# Substitutions in a minibinder against a Mop domain protein

Target, a Mop domain-containing protein from an unclassified Hydrogenophaga: MVWVQLRTPGGASLTASVTRESADLLGLAPGLEVLALCKATAVTVLSAARVATAVKGDAAAQRCSLEGRVERVAKGADRDEVVLALEVGGHWVGFAPHPSTARVGSRAVATMPYAAFVVGLVG

Starting design, a 63-residue minibinder: MADDKEEIRIDLAQLLDALDLPDDPDADYEVYYAPDGNSAFRLNGAPATRANVIPVRYTRRRR

Co-folded model of the target and the binder:
């Protein structure tokens, strides 16, 4: 596994964990535009305050964060499904663990492990 | 380069389920299977309207 650094159009950094063979198959070279995909079940949605506390510790190790605003919440038994409108554009679906204060219009952060990304080419 | 890559067509519904992405009959995926268990893909079409997909730019290898 190798770590590849990716940059959003807004200048935020993401890191993905990919196999060396996948990186070679993709033909990764600086400046190449790619897609980063992440399954919703690997995404944890936290309030900005909870992320700031967690980021100070080892809990932030090998995880990415994407900031956004809550657009939709579907209440669940153990966690809520949250749709974020990302600051960098697009939408990210993830799950807010209970207890959750996620409400439409509130600020939140999607966090996911480096290994949760799949990298693809734009064709 | 692209003609040297192994091109394996995986059941698209299974891939989208594994990625928890919506089924989109207008989307066209080519999947590049990596034997080490990590897959790569190519999306033909406009990626900006799909949830949990973000266009990014490769900058460098870390480590």
């Amino acid at each position: 596994m190798v770590w590849v650094q990716l940059r959003t159009p807004g200048g935020a950094s993401l890191t993905a964990s990919v196999t060396r063979e996948s990186a070679d198959l993709l033909g990764l070279a600086p400046g190449l535009e790619v897609l980063a995909l992440c399954k919703a079940t690997a995404v944890t949605v936290l309030s900005a305050a909870r992320v700031a506390t967690a980021v100070k510790g080892d809990a932030a190790a090998q995880r990415c964060s994407l900031e956004g605003r809550v657009e939709r919440v579907a209440k669940g038994a153990d966690r809520d499904e949250v749709v974020l409108a990302l600051e960098v554009g697009g939408h990210w679906v993830g799950f807010a663990p209970h207890p959750s204060t996620a409400r439409v219009g509130s600020r939140a952060v999607a966090t996911m492990p480096y290994a949760a990304f799949v990298v693809g080419l734009v064709g | 380069m692209a003609d040297d890559k192994e091109e394996i067509r995986i059941d698209l519904a299974q891939l989208l389920d594994a990625l928890d992405l919506p089924d989109d009959p207008d989307a066209d995926y080519e999947v590049y299977y990596a034997p080490d268990g990590n897959s790569a893909f190519r999306l033909n079409g406009a990626p900006a309207t799909r949830a949990n997909v973000i266009p990014v730019r490769y900058t460098r290898r870390r480590r």

The site is a largely hydrophobic surface of target β-strands, including L35, L37 and V118 to L121. The binder's long C-terminal strand runs along it, making backbone hydrogen bonds with target W3 to R7 and G31 to C38. All structures and binding outcomes here are computed predictions, not measurements. Each round places substitutions in the working design, the best binder so far, and is compared with it.

## Round 1: V53I/Y58Q

Binder V53 rests on target L35 and L37, while binder Y58 fills a pocket lined by target V4, L6 and L28 to P30. Predicted affinity is about unchanged, so the starting design stays. Q58 loses target L6 but keeps the backbone pairing with G31 and L32 and adds a hydrogen bond to the A29 backbone, which may offset the missing ring.

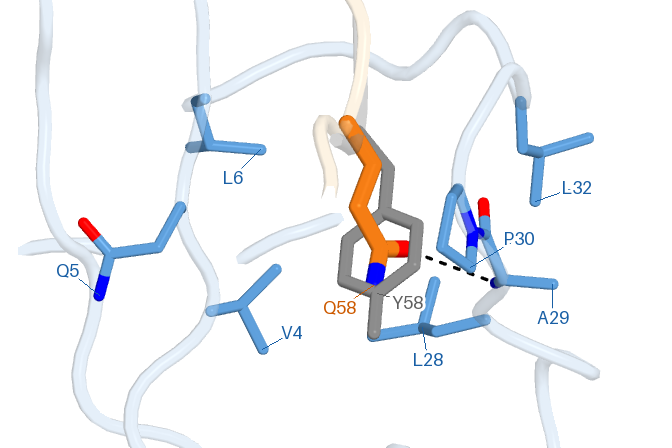
Y58Q beside target V4, L6 and L28 to P30, with the old side chain gray, the new one orange and target residues blue. In every panel, a dashed line is a polar contact in that particular model; the description keeps to bonds found in a majority of the models.

## Round 2: R57G/Y58W

Binder R57 hydrogen-bonds to the backbone of target R7 and G31, next to Y58 in its pocket. The pair is predicted to weaken binding and is dropped. No reliable pose emerges. Glycine may loosen the strand, or tryptophan may crowd the pocket.

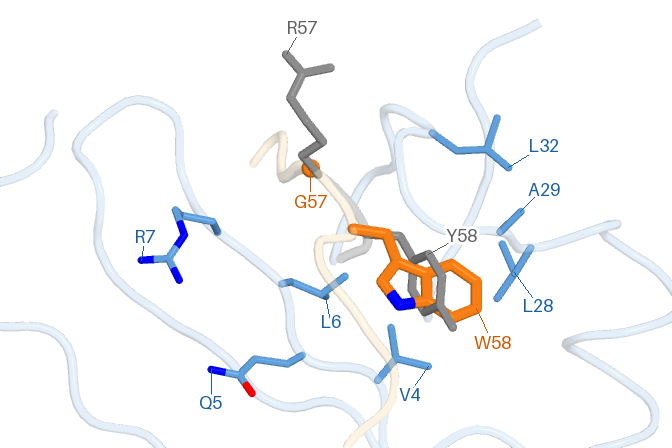
R57G and Y58W near target V4, L6, R7, L28 and L32.

## Round 3: D20M/N38V/R61W

Binder D20 grazes target K39, and binder N38 lies loosely by target S17 to T19 and S22. Binder R61 touches target V2, near the like-charged R20. Predicted affinity is lower, and the set is discarded. The model cannot place this variant with confidence, leaving the cause open.

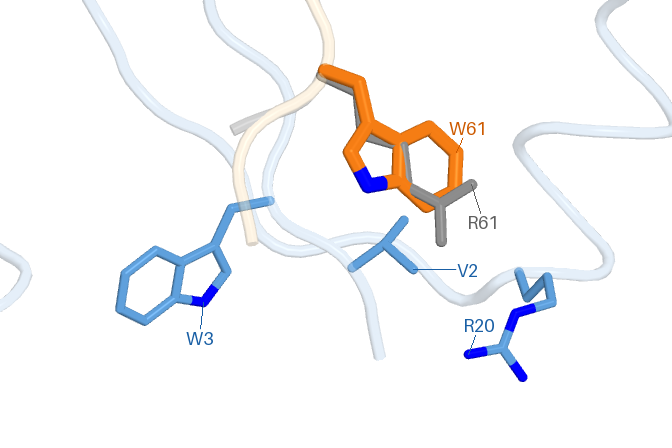
R61W with target V2, W3 and R20.

## Round 4: S39W/R62V

Binder S39 only brushes target S22, V118 and V119. Binder R62 lies on target W3 and Q5 and hydrogen-bonds to T15 and Y114. This variant is predicted to bind more tightly and becomes the working design. W39 covers target L35 and L37, while V62 keeps W3 and Q5 but gives up the side-chain hydrogen bonds. Burying leucines and adding a strand-favoring valine could both help.

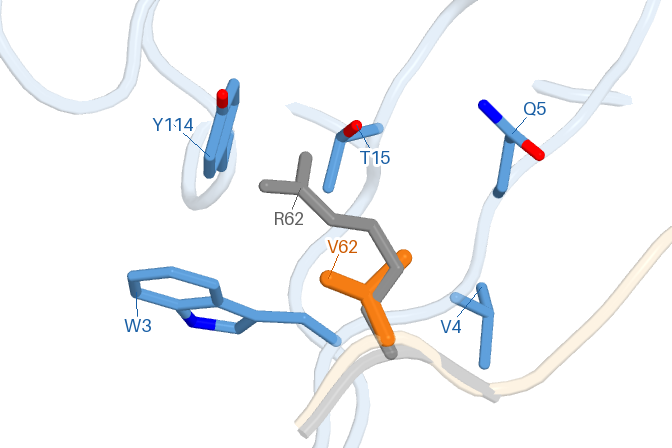
R62V among target W3, Q5, T15 and Y114.

## Round 5: E6R/Q14E/V56I

Binder E6 touches target V122, and binder Q14 contacts target S17, V18, S22 and V118. Binder V56 sits against target L6 to T8 and V34. Together the substitutions are predicted to boost binding, and all are carried forward. R6 forms a salt bridge with target E33, E14 hydrogen-bonds to target T19, and the longer I56 reaches target L14. Charge pairing and fuller packing are plausible contributors, though their shares are unknown.

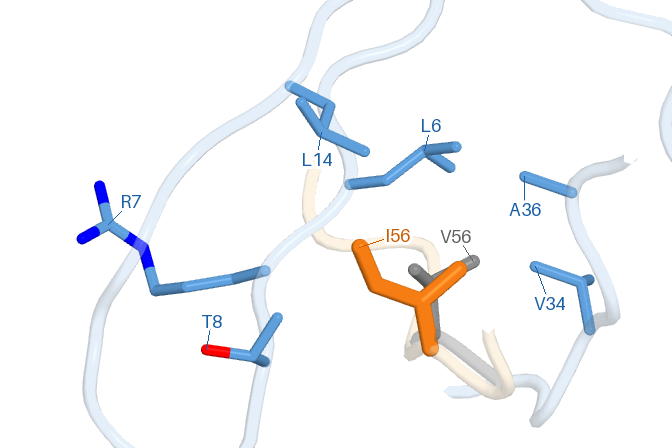
V56I with target L6, T8, L14 and V34.

## Round 6: N52V/T59S

Binder N52 hydrogen-bonds to the backbone of target C38 and V93, and binder T59 to target Q5. Predicted affinity is much lower, so neither substitution is kept. Both positions retain their main-chain pairing but lose their side-chain hydrogen bonds, a likely cost, especially as valine has no polar group to offer.

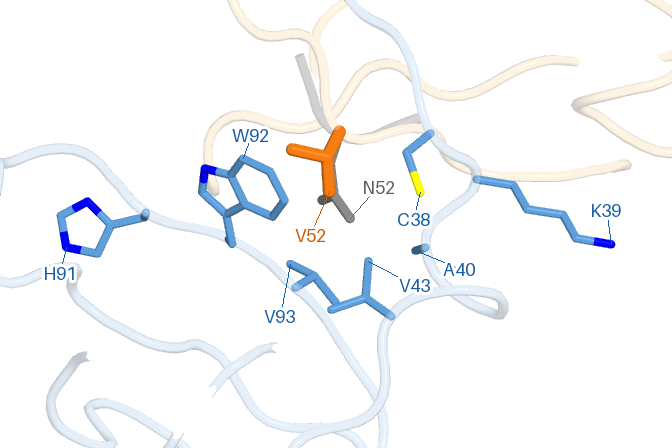
N52V near target C38, W92 and V93.

## Round 7: R61F

Binder R61 still touches target V2, close to the positive R20. Phenylalanine is predicted to diminish binding sharply and is rejected. No dependable pose is found, so contacts cannot explain the loss. With round 3, this suggests that an aromatic ring suits the position poorly, even though it removes a like charge.

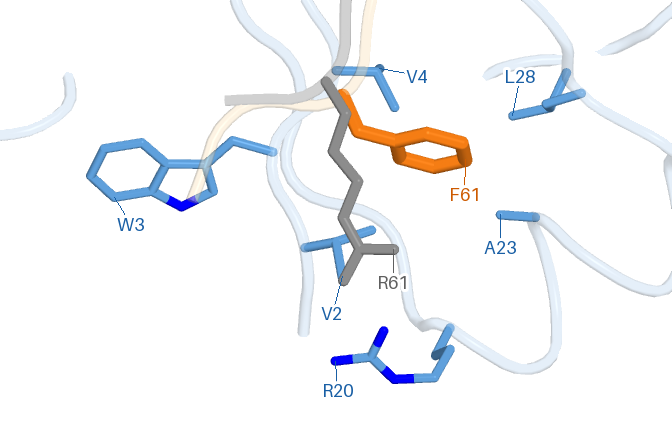
R61F beside target V2, V4 and R20.

## Round 8: I54F

Binder I54 pairs with the backbone of target A36 and leans on A36 and W92. Predicted binding holds about level, and isoleucine stays. F54 reaches target T8, L14 and V88, but neighboring binder residues lose contacts with target V34, C38 and W92. The ring seems to fit without a net gain.

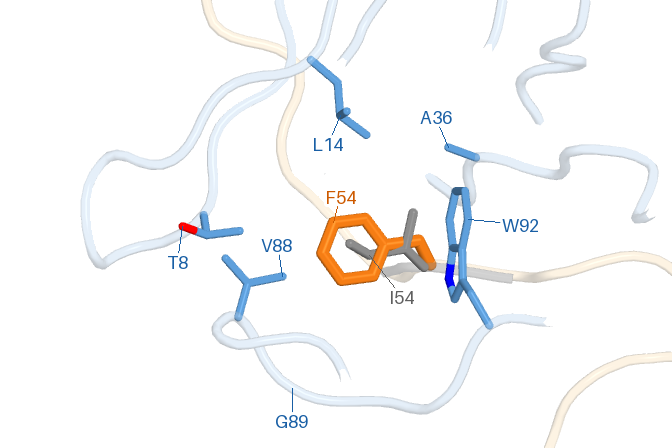
I54F among target T8, L14, V88 and W92.

## Round 9: Y58K

Binder Y58 occupies the pocket between target V4, L6 and L28 to P30. With lysine, the design is predicted to bind far more weakly, and tyrosine is retained. K58 touches only target G31, and the backbone pairing with G31 and L32 is gone. This nonpolar pocket probably resists a charge, whereas it accommodated neutral glutamine.

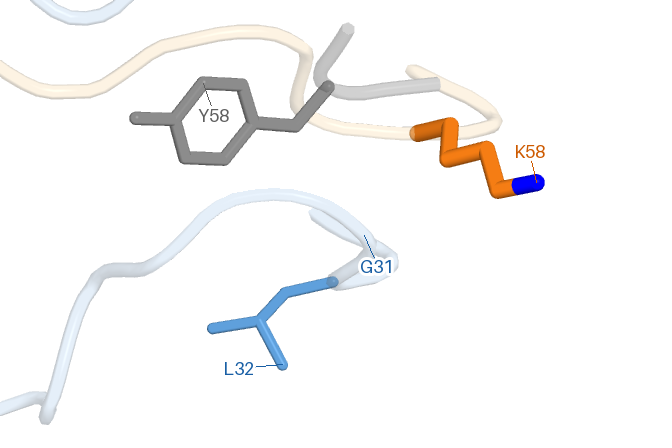
Y58K by target G31 and L32, with the old binder laid onto the new pose.

## Round 10: R9K/I54A

Binder R9 pairs with and rests against target L121, while binder I54 contacts target A36 and W92. Predicted affinity is far lower, and the working design stands. Both backbone pairings survive, but K9 shifts to target L26 and A54 loses its side-chain packing. Alanine may leave a cavity, though the lysine could also be responsible.

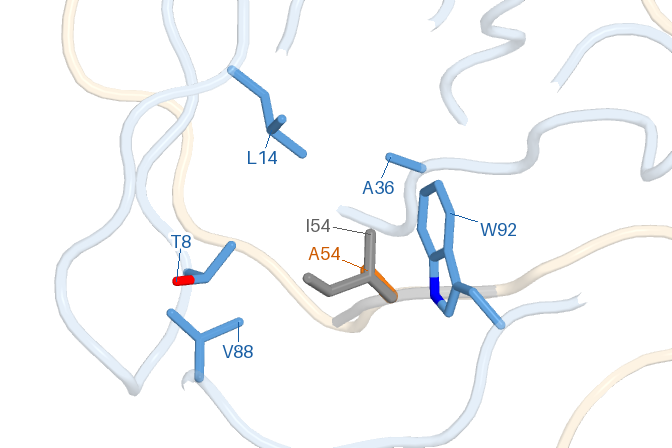
I54A with target T8, L14, A36 and W92.

## Round 11: P55Y

Binder P55 lies on target L35, within the long pairing strand. Tyrosine is predicted to strengthen binding and joins the working design. Y55 keeps target L35 and adds V122. Elsewhere, binder D36 and R50 form salt bridges with target R72 and E81. The ring likely buries more hydrophobic surface, and removing proline may let the strand adopt a more regular shape.

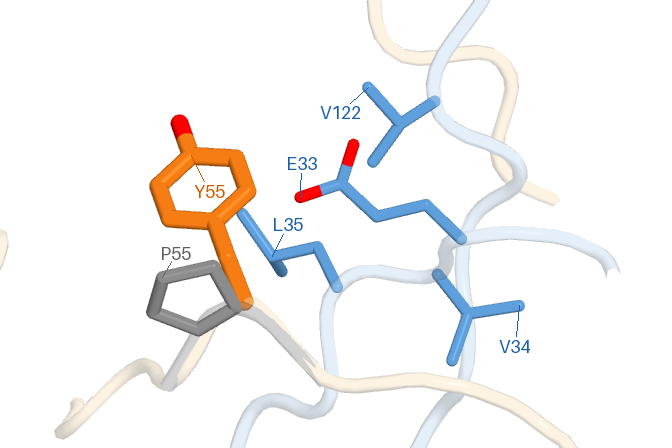
P55Y beside target L35 and V122.

## Round 12: I10V/R50G/Y58R

Binder I10 touches target G120, and binder R50 contacts target A40, E81 and V93. Y58 sits in its usual pocket. The combination is predicted to weaken binding greatly and is set aside. Its pose is uncertain. A charge at binder 58 echoes round 9, but the other substitutions may matter too.

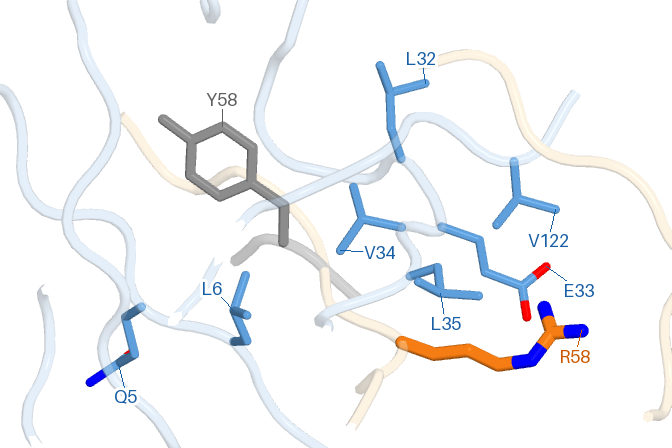
Y58R near target L6, L32 and V34, with the variant laid onto the earlier design's pose.

## Round 13: N52W

Binder N52 lies against target W92 and V93 and hydrogen-bonds to the V93 backbone. Predicted affinity is lower with tryptophan, so asparagine remains. W52 gains target L86 and V88 but loses V93, and binder V53 and I54 lose contacts with target W92. As with valine, nonpolar packing appears not to replace the hydrogen bond.

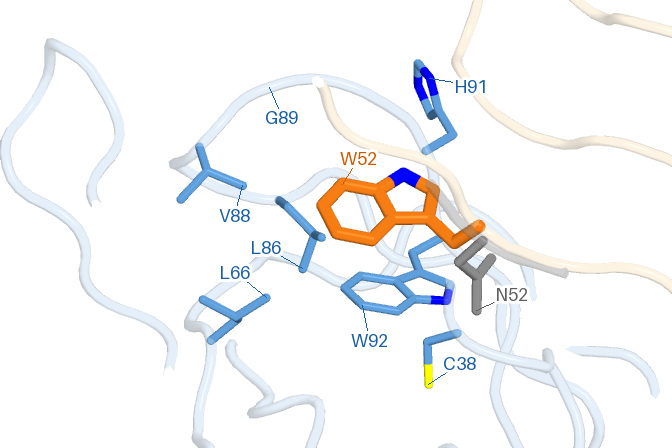
N52W among target C38, L86, V88 and W92.

## Round 14: R9K/D36S/Y55P

Binder R9 pairs with target L121, binder D36 contacts target R72 and V83, and binder Y55 covers target L35 and V122. This variant is predicted to bind much more weakly and is not kept. K9 again touches target L26, S36 has no stable partner, and P55 barely reaches the target. Undoing round 11 probably explains part of the loss.

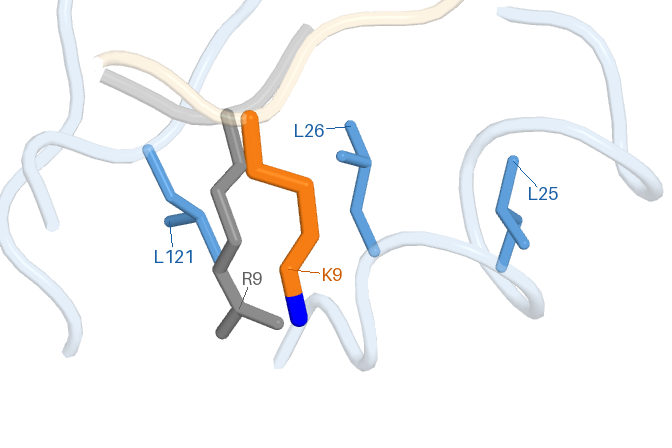
R9K with target L25, L26 and L121.

## Round 15: Y58K/T59V/R63Q

Binder Y58 fills its pocket, T59 hydrogen-bonds to target Q5, and binder R63 lies on target W3. The set is predicted to diminish binding severely and is discarded. V59 takes over much of the pocket and the pairing with target G31 and L32, K58 is left nearly free, and Q63 keeps only its backbone bond. The strand appears to slip by one residue, placing valine rather than a charge in the pocket.

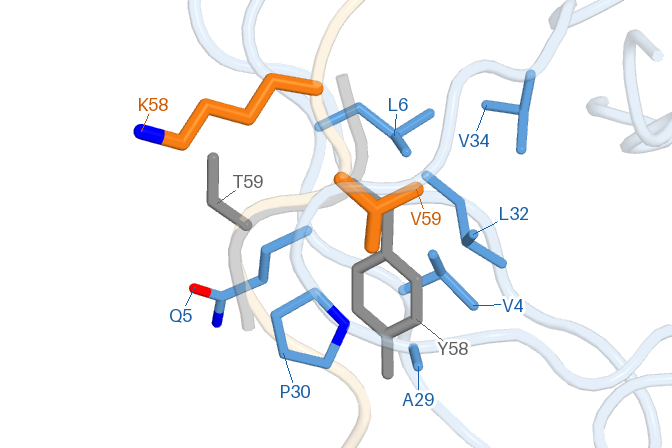
T59V and Y58K near target V4, L6, A29, P30 and L32.

## Round 16: V53I

Binder V53 rests on target L35 and L37, with a backbone hydrogen bond to W92. Predicted affinity is essentially the same, and valine stays. I53 makes the same contacts, so either β-branched residue seems adequate. The salt bridge from binder D36 to target R72 disappears without an evident penalty.

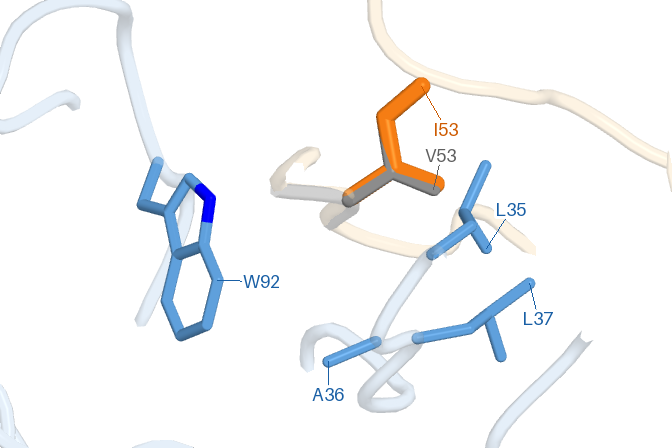
V53I with target L35, L37 and W92.

## Round 17: I8L/A18N

Binder I8 touches target L35, G120 and V122, and binder A18 sits on target V118. The pair is predicted to weaken binding and is dropped. L8 loses target V122, while N18 adds hydrogen bonds with target K39 and A116. Poorer packing at binder 8, or a polar group against target V118, may outweigh those bonds.

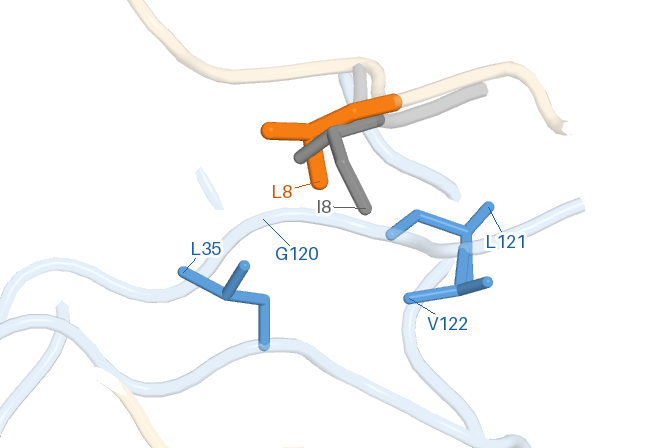
I8L beside target L35, G120 and V122.

## Round 18: D36L

Binder D36, in a loop, forms a salt bridge with target R72 and touches V83. Predicted affinity is much lower with leucine, so aspartate is retained. Like serine earlier, L36 finds no lasting contact. The lost bridge is unlikely to be the whole explanation, given round 16. Aspartate may also support the loop's shape.

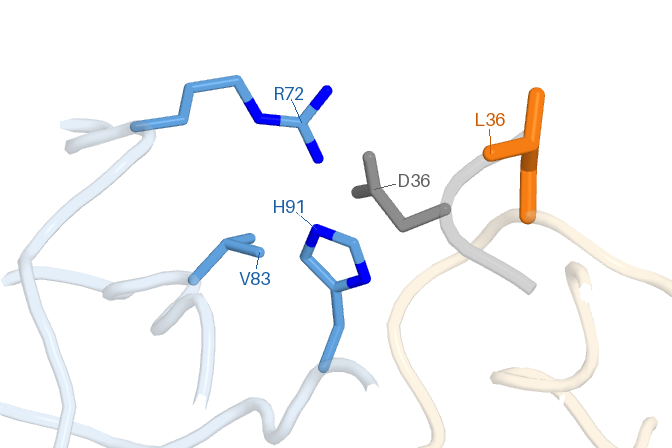
D36L near target R72, V83 and H91.

## Round 19: L15I

Binder L15, in the helix, rests on target L37. The isoleucine variant is predicted to bind more weakly, leaving the working design unchanged. I15 only grazes target V118, and binder I8, D11 and E14 each lose packing. β-branching may suit this helix poorly and unsettle its neighbors.

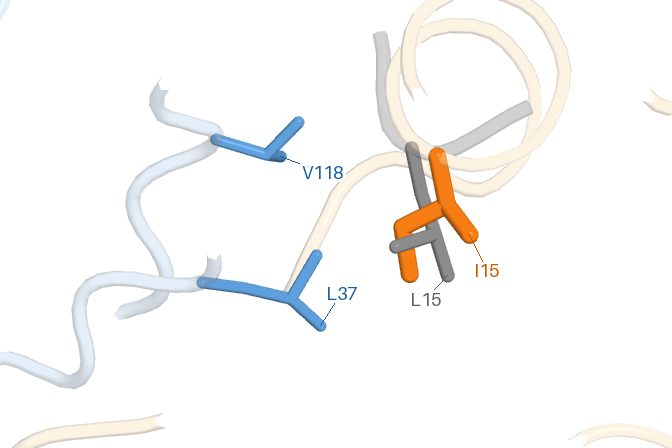
L15I with target L37 and V118.

## The resulting design

The best design is that of round 11, carrying E6R/Q14E/S39W/P55Y/V56I/R62V. Its interface is modelled with confidence, and its predicted affinity is far higher than that of the starting design.

Final sequence: MADDKREIRIDLAELLDALDLPDDPDADYEVYYAPDGNWAFRLNGAPATRANVIYIRYTRRVR

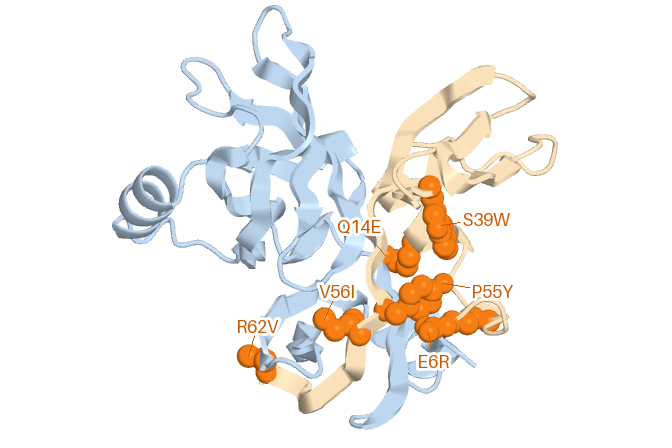
The final complex, with the target pale blue, the binder pale orange and side chains that differ from the start as orange spheres.

## What this target wants from a binder

The predictions favor an extended strand, binder 50 to 63, paired with the target backbone, plus hydrophobic cover over target L35, L37 and V122. Binder I8, L15, W39, V53 and Y55 supply that cover, with tyrosine clearly preferred to proline at 55. Binder 53 accepts valine or isoleucine, 54 accepts isoleucine or phenylalanine, and I56 reaches target L14. The pocket at binder 58 suits tyrosine and appears to tolerate glutamine.

Among the binder's polar residues, the predictions favor keeping N52 for its hydrogen bond to the target backbone, D36 in its loop, and R61 despite the nearby target R20. Binder R6 opposite target E33 and binder T59 beside target Q5 look useful, though neither is tested alone.

The predictions argue against a positive charge at binder 58, an aromatic ring at 61, nonpolar replacements at 36 or 52, and isoleucine at 15. Glycine or alanine substitutions in the long strand also fare poorly, but appear only alongside other changes.